# Substitutions in a nanobody against a putative kinase inhibitor protein

The target was a putative kinase inhibitor protein from Methanomicrobiales.

Target sequence: MEKLNVSLEFQDFPPEHTCNGGNLSPAITIEGIDESSSLAIMVFNPSVREVLSYCAWLVWDMPAARTIPAGIPEGKKIADPISAIQGLNDAGVIGWTGPSPGPGETHRYLFRVYGLDDFLQIPGGSGKTALLSALQGHILQYGETEAYASGAPLPAQAVPPKNR

Starting nanobody (VHH), numbered sequentially along the chain: QVQLVESGGGSVQPGESLRLSCQASGRTFSYLVMAWYRQAPGKQRELVARIFKSGKTKYGDSAWGRFTISRDNTRNTVYLQMTSLNVEDTAVYYCNGNGLGSPESPDPVEYWGRGTQVTVSS

Structure prediction before any mutation:
């Protein structure tokens, strides 16, 4: 399986891509695309305390483009800014849900990009299990990258007094 | 874990035909993209043919029109039918499988066989 070189414009999430900020999907640059007809993207946050493998974004049937623009809107079928089909993430959103780490926390977000032989024909709004099953037998290329999201720093006076 | 074992290699004369087989053992063969690669002495490994879960095929430039890849998911076997062989087809032929570690895993995996020798000499 050939490697994709995947990159973001950042290594630490800026406010425009966070849940309580702008909540925009990031732009993604993909180098080394060769013979793939479509792309699929899965974004995971393994640091979420309530969910061991939290899925923030499911996308497929994108053209095999070098640049994925930022700000893909919510919805099952997208034509603008790029053609895409989106799935239901673990926040219950059909689209991107940005990071929301608690105070003093740092969460790792893993961006997985799959280059595929053809377009998948599964319905928009499908979950991560359906997308994983549909990827089987279609993967030509793979790449990944990561970014980190930090919550607000804990103030020195925010720590409760040691007396009880 | 998947293991791939190639067979059917050997020595043949130019113009003859040969059929390679690759037996997969272990977990679900039908979920893999299967391929044949070859490597001649002093050359880089090159794609010969690829077959997808759907049965869609893709051929490398050197194999076009002469070789046919097929798969039998019930026997966990992929085949390469080679016809009109010439001396330039002399190489080690490798079976390859690409997929995810399991139906529920997002992690990519790749499997390689040990290869089978094909020698074409007059």
């Amino acid at each position: 399986m050939e490697k994709l070189n995947v990159s973001l414009e950042f290594q630490d999430f800026p406010p425009e891509h966070t849940c309580n900020g702008g909540n925009l999907s990031p732009a993604i640059t993909i180098e080394g695309i060769d013979e793939s007809s479509s792309l699929a993207i899965m974004v995971f946050n393994p640091s979420v305390r309530e969910v061991l493998s939290y899925c923030a974004w499911l996308v497929w049937d994108m053209p095999a483009a070098r640049t994925i623009p930022a700000g893909i809107p919510e919805g099952k079928k997208i034509a603008d800014p790029i053609s895409a089909i989106q799935g239901l993430n673990d926040a219950g959103v059909i689209g991107w849900t940005g990071p929301s780490p608690g105070p003093g926390e740092t969460h790792r977000y893993l961006f997985r990009v799959y280059g595929l032989d053809d377009f998948l024909q599964i319905p928009g709004g499908s979950g991560k299990t359906a997308l994983l099953s549909a990827l089987q037998g279609h993967i030509l290329q793979y790449g990944e990258t990561e970014a980190y999201a930090s919550g607000a720093p804990l103030p020195a006076q925010a720590v409760p007094p040691k007396n009880r | 874990q998947v293991q791939l074992v190639e067979s059917g290699g050997g020595s043949v004369q130019p113009g003859e035909s040969l059929r390679l087989s690759c037996q997969a053992s272990g977990r679900t063969f039908s979920y893999l993209v299967m391929a044949w690669y070859r490597q001649a002495p002093g050359k880089q490994r090159e794609l010969v043919a690829r077959i997808f879960k759907s049965g869609k095929t893709k051929y490398g430039d050197s194999a076009w029109g002469r070789f046919t890849i097929s798969r039998d998911n019930t026997r966990n076997t992929v085949y390469l039918q080679m016809t009109s062989l010439n001396v330039e087809d002399t190489a080690v032929y490798y079976c390859n499988g690409n997929g995810l570690g399991s139906p529920e895993s997002p992690d990519p995996v790749e499997y390689w066989g040990r290869g089978t020798q094909v020698t074409v000499s007059s």

All structures, and all verdicts on whether a substitution helped, hurt or preserved binding, came from computation rather than measurement.

## Variant 1: F52Y

F52Y, in the nanobody's CDR2, was predicted to weaken binding. Tyrosine packed against target D117 and L140, as phenylalanine had. Elsewhere, binder R50 lost contact with target L140, while binder P106 gained a backbone hydrogen bond to target R112. The added hydroxyl found no hydrogen-bond partner and may have disturbed the neighboring packing. The starting design remained the current lead.

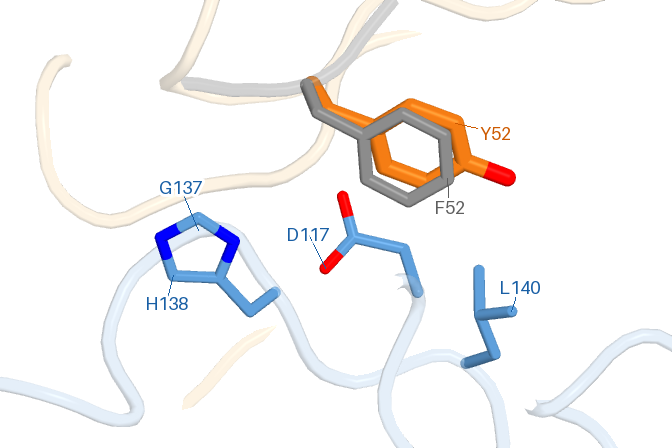
F52Y beside target D117, G137, H138 and L140, with the old side chain in gray, the new one in orange and target residues in blue. Here and below, any dashes link polar atoms that lie close in one sampled model; a bond that most other predictions lack is treated as absent in the text.

## Variant 2: V33I and L100I

The calculation strongly disfavored V33I in CDR1 combined with L100I in CDR3. Binder V33 had rested on target G137 and H138, and binder L100 on target L135, Q136 and I139. The variant could not be placed reliably on the target. Both substitutions preserved hydrophobicity, so extra bulk at 33 or altered branching at 100 may have spoiled a close fit. Neither was kept.

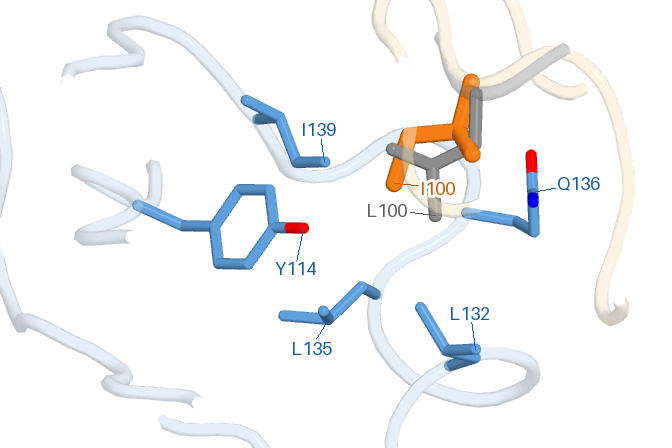
L100I with target Y114, L132, L135, Q136 and I139.

## Variant 3: R50I and L100W

With R50I in CDR2 and L100W in CDR3, the modelled interface deteriorated sharply, leaving no dependable binding geometry. Binder R50 had formed a salt bridge with target E35 and packed on target L140. Isoleucine could not supply that charge, and tryptophan was much larger than the leucine lying against target L135 and I139. Either could have been responsible, and both were dropped.

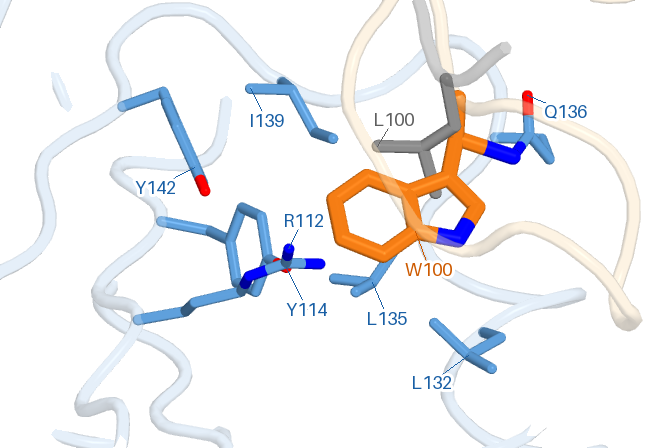
L100W among target R112, Y114, L132, L135, Q136, I139 and Y142.

## Variant 4: S102T and P106E

The CDR3 pair S102T and P106E was predicted to weaken binding greatly and was discarded. Binder S102 had only grazed target Q136, whereas binder P106 had packed on target F44 and R112, with a backbone hydrogen bond to target Y114. No trustworthy complex emerged. Replacing a rigid, nonpolar ring with a flexible acid was a plausible cause, though threonine could have contributed.

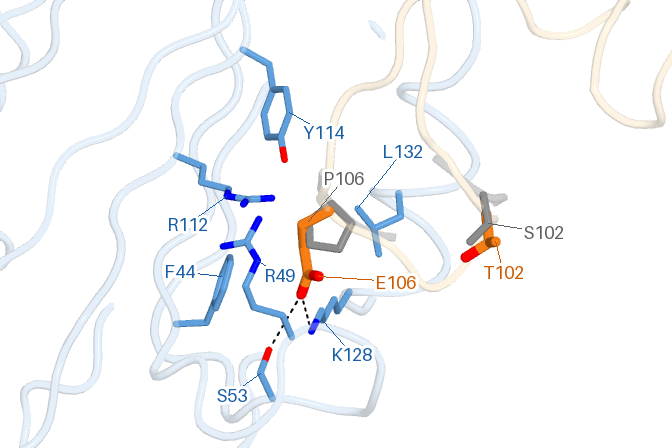
P106E and S102T, shown with target F44, R49, S53, R112, Y114, K128 and L132.

## Variant 5: G99Y

G99Y, in CDR3, was heavily disfavored by the calculation. The glycine had made only marginal contact with target M1, yet with tyrosine the nanobody's placement became uncertain. Glycine takes little room and permits backbone angles that other residues resist, and the loop may have needed either property. The current lead was unchanged.

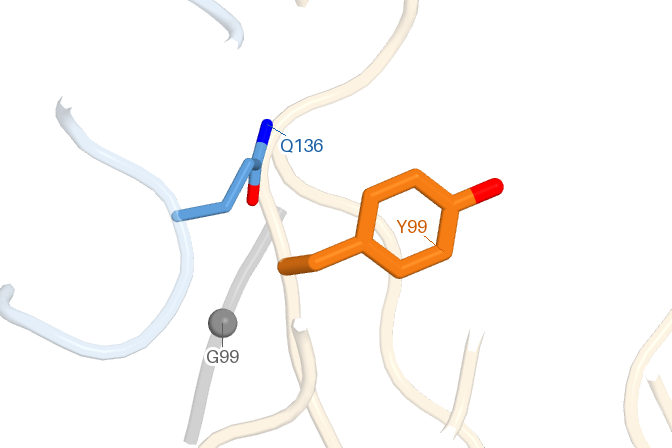
G99Y near target Q136.

## Variant 6: S102G

The modelled interface improved with S102G. Where serine had only brushed target Q136, the glycine backbone made a hydrogen bond to it. Removing the side chain probably let CDR3 turn more comfortably toward this target loop. The variant became the current lead.

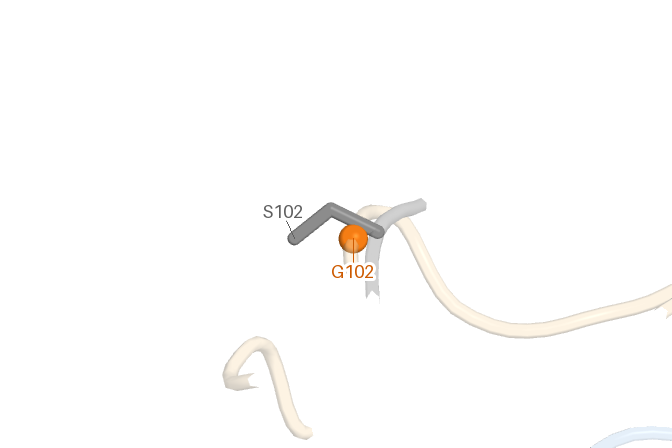
S102G, with no target residue near enough to be drawn.

## Variant 7: P106R

P106R was predicted to weaken binding substantially. Arginine retained proline's packing on target F44 and R112 and the backbone hydrogen bond to target Y114, and it added hydrogen bonds to target S53 and R112. However, it also brought a positive charge close to that of R112. Repulsion, along with the loss of proline's rigidity, probably outweighed the new bonds, and proline was retained.

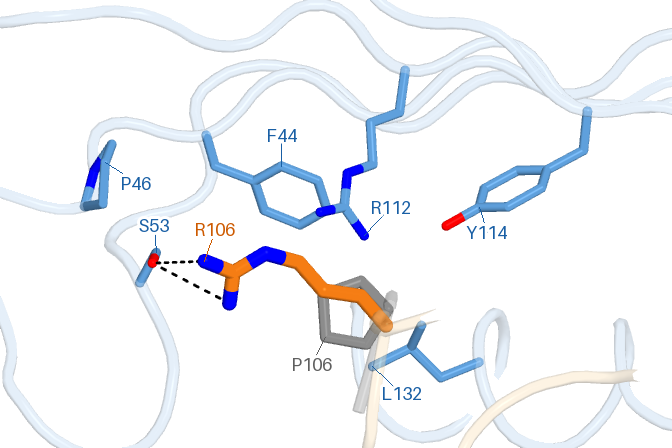
P106R amid target F44, P46, S53, R112, Y114 and L132.

## Variant 8: R50F

The calculation disfavored R50F. In the current lead, binder R50 packed on target L140, and phenylalanine did likewise, so the direct contacts did not explain the loss. The salt bridge to target E35 seen in the starting model was not evident in this lead, but a positive charge near that acid may still have helped. Arginine stayed.

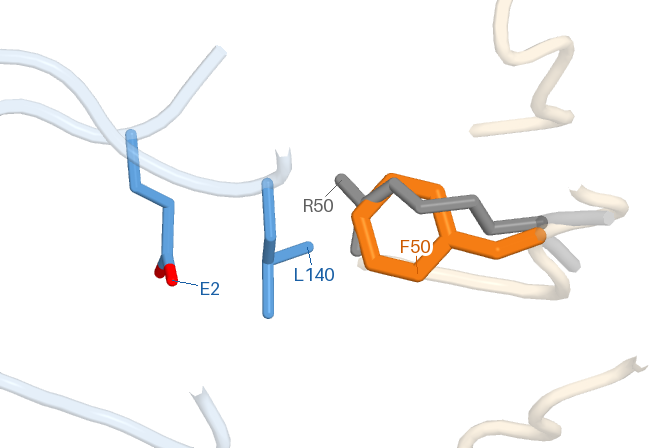
R50F with target E2 and L140.

## Variant 9: P106I

Predicted binding weakened with P106I, which was set aside. Isoleucine kept the contact with target F44 and the backbone bond to Y114, but packed on L132 instead of R112, to which it made a backbone hydrogen bond. Binder L100 gained contact with target Y114, while binder V33 lost target H138 and binder E110 lost its bond to the backbone of target M1. Hydrophobicity alone seemed insufficient here, suggesting that proline also held CDR3 in a useful shape.

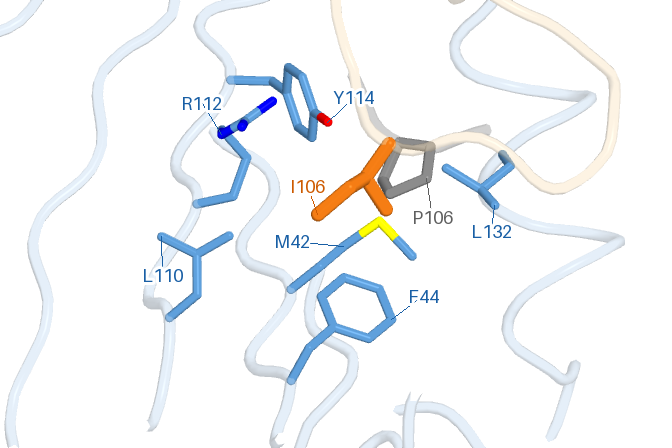
P106I surrounded by target M42, F44, L110, R112, Y114 and L132.

## Variant 10: D107E

D107E, in CDR3, left predicted binding essentially unchanged. Glutamate formed the same salt bridge with target R112 as aspartate had, suggesting that the pairing tolerated a slightly longer side chain. With no clear gain, the current lead kept D107.

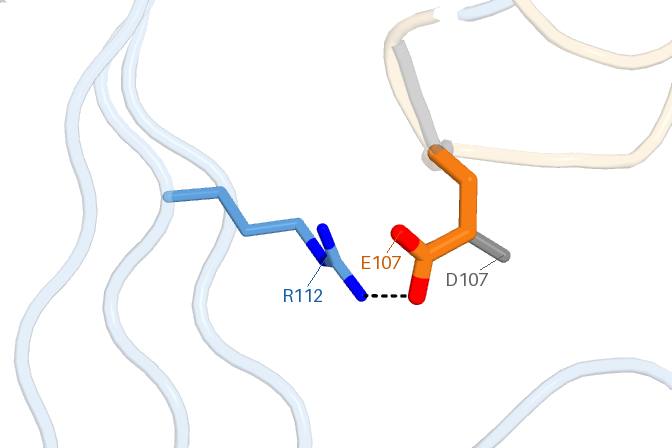
D107E and target R112.

## Variant 11: P108I

The modelled interface deteriorated with P108I in CDR3. Proline had packed on target M1 and Y142, and isoleucine extended this to Y114 and I139. Binder L100 also gained packing on target L132 and a backbone bond to Q136. However, binder V33 lost target H138, and the hydrogen bonds from binder N98 to target M1 and binder G102 to target Q136 disappeared. The extra packing apparently came at the cost of shifting the loop, and the substitution was not adopted.

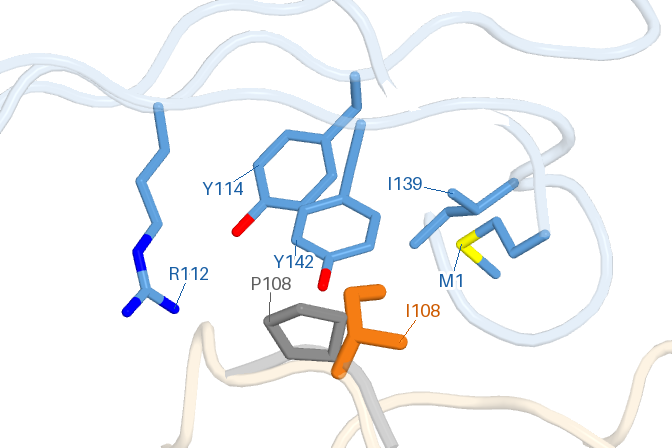
P108I against target M1, R112, Y114, I139 and Y142.

## Variant 12: L100E and P108I

Combining L100E with P108I was predicted to weaken binding severely, and the pair was rejected. Neither position's contacts could be assigned, because the complex was too uncertain. P108I alone had been less damaging, which implicated L100E, at least in this combination. A carboxylate would be poorly suited to leucine's place against the nonpolar target residues L135 and I139.

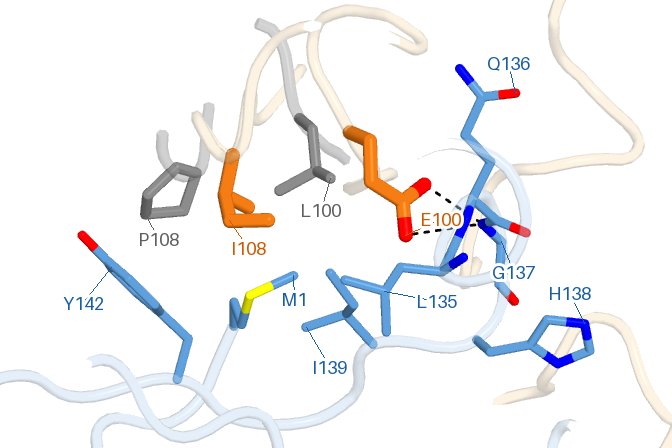
L100E and P108I with target M1, L135, Q136, G137, H138, I139 and Y142.

## Variant 13: L100W and P106Q

L100W together with P106Q was strongly disfavored and gave no credible arrangement on the target. The pair replaced both the leucine on target L135 and I139 and the proline on target F44 and R112. Excess bulk and lost rigidity were both possible causes, but their effects could not be separated. The current lead stood.

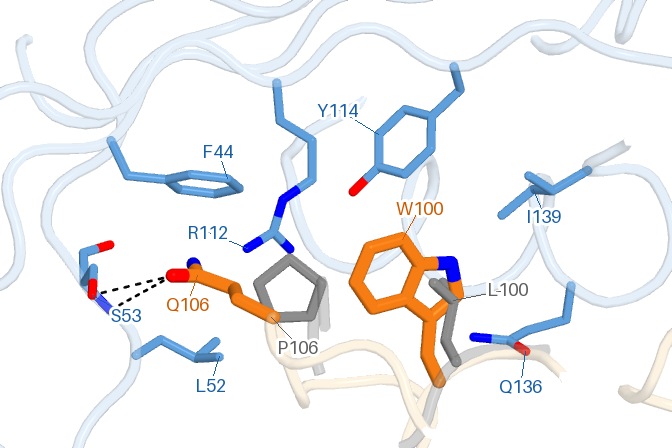
L100W and P106Q with target F44, L52, S53, R112, Y114, Q136 and I139.

## Variant 14: Y31D

Y31D, in CDR1, was predicted to strengthen binding. Like tyrosine, aspartate packed on target Q136 and made a backbone-to-backbone hydrogen bond with target G137. The aromatic ring was thus dispensable, although the unchanged contacts did not account for the gain. This variant, which also carried S102G, became the current lead.

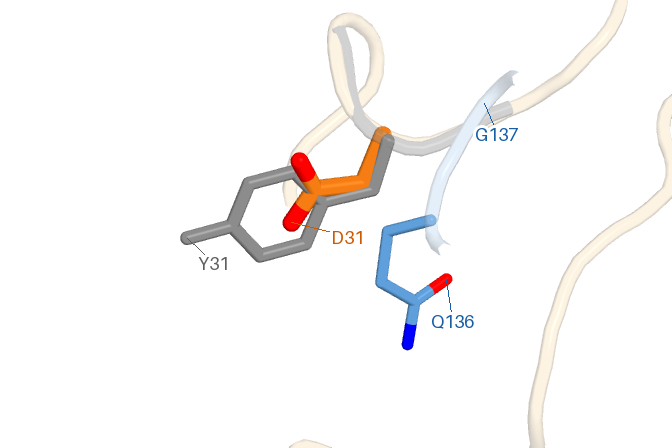
Y31D beside target Q136 and G137.

## Variant 15: F29I and M34I

The calculation favored the CDR1 pair F29I and M34I. Neither position touched the target consistently, before or after. Elsewhere, binder R27 gained a hydrogen bond to target Q136, binder K56 a salt bridge with target D117, and binder L100 packing on target Y114. Contacts of binder F52 with target H138 and binder K58 with target E35 were lost. Altered packing within the nanobody may have repositioned its loops, though neither substitution could be credited alone. Both were carried into the current lead.

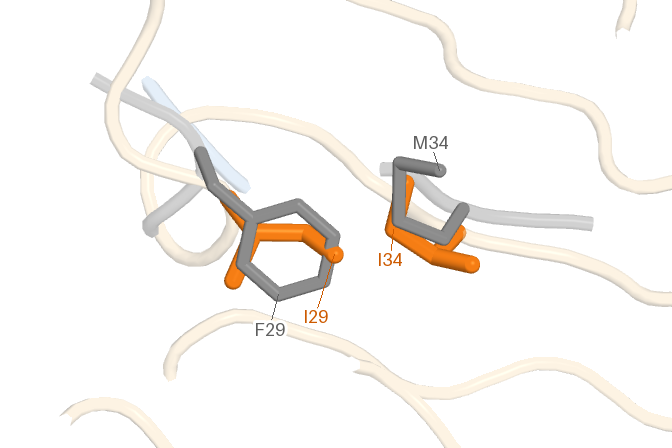
F29I and M34I, with no target residue close enough to be shown.

## Variant 16: G99N

With G99N, the modelled interface deteriorated drastically, and the substitution was dropped. Glycine had only lightly touched target M1 and I139, but asparagine, like tyrosine before it, left the binding geometry unresolved. That such different side chains had the same effect suggested a need for glycine's small size or backbone freedom.

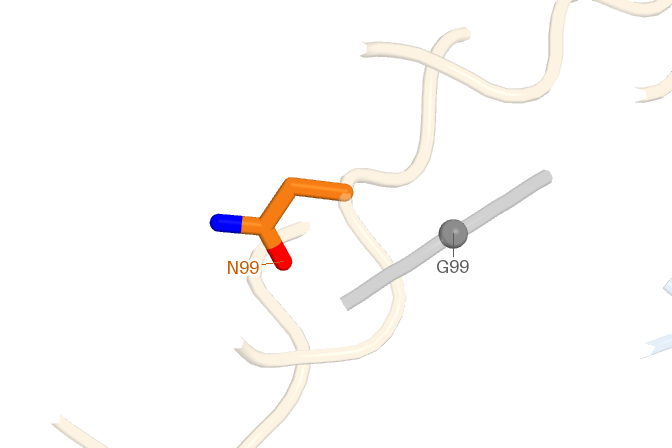
G99N, with no target residue within drawing range.

## The final design

The best design overall was variant 15, carrying F29I, Y31D, M34I and S102G. It was predicted to bind far better than the starting nanobody, and its interface was modelled with confidence.

Final sequence: QVQLVESGGGSVQPGESLRLSCQASGRTISDLVIAWYRQAPGKQRELVARIFKSGKTKYGDSAWGRFTISRDNTRNTVYLQMTSLNVEDTAVYYCNGNGLGGPESPDPVEYWGRGTQVTVSS

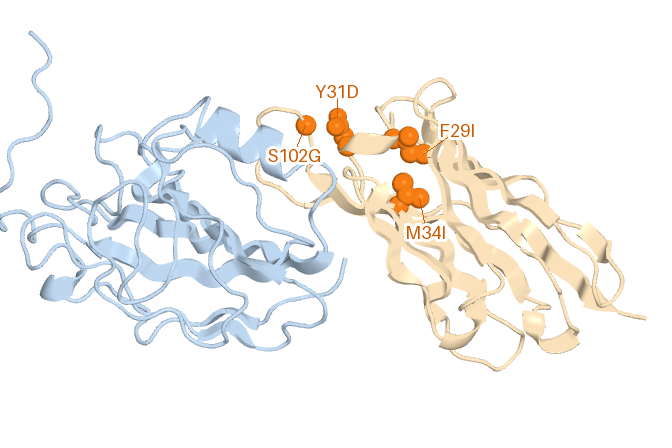
The whole final complex, with the target in pale blue, the nanobody in pale orange and the side chains that differ from the start as orange spheres.

## What the predictions favored for this target

Much of the modelled interface rested on CDR3. Binder L100 packed on target Y114, L135, Q136 and I139, P106 on target F44 and R112, and P108 on target M1 and Y142. The predictions favored this leucine and both prolines, an acid of either length at 107 to pair with target R112, and glycine at 99 and 102.

Binder D31 and K53 held target G137 through backbone hydrogen bonds, with binder V33 packed alongside and R27 bonded to target Q136. In CDR2, binder F52 lay on target D117 and L140, while the positive R50 and K56 paired with target E35 and D117, respectively. Aspartate was preferred to tyrosine at 31, and isoleucines at 29 and 34 were favored as a pair.

The calculations argued against a side chain at binder position 99, a positive charge at 106, tyrosine at 52 and a hydrophobic replacement for R50. Every variant that changed L100 also fared badly, although each carried a second substitution. Added contacts did not compensate for replacing either proline, which suggested that the shape of CDR3 mattered more than extra packing.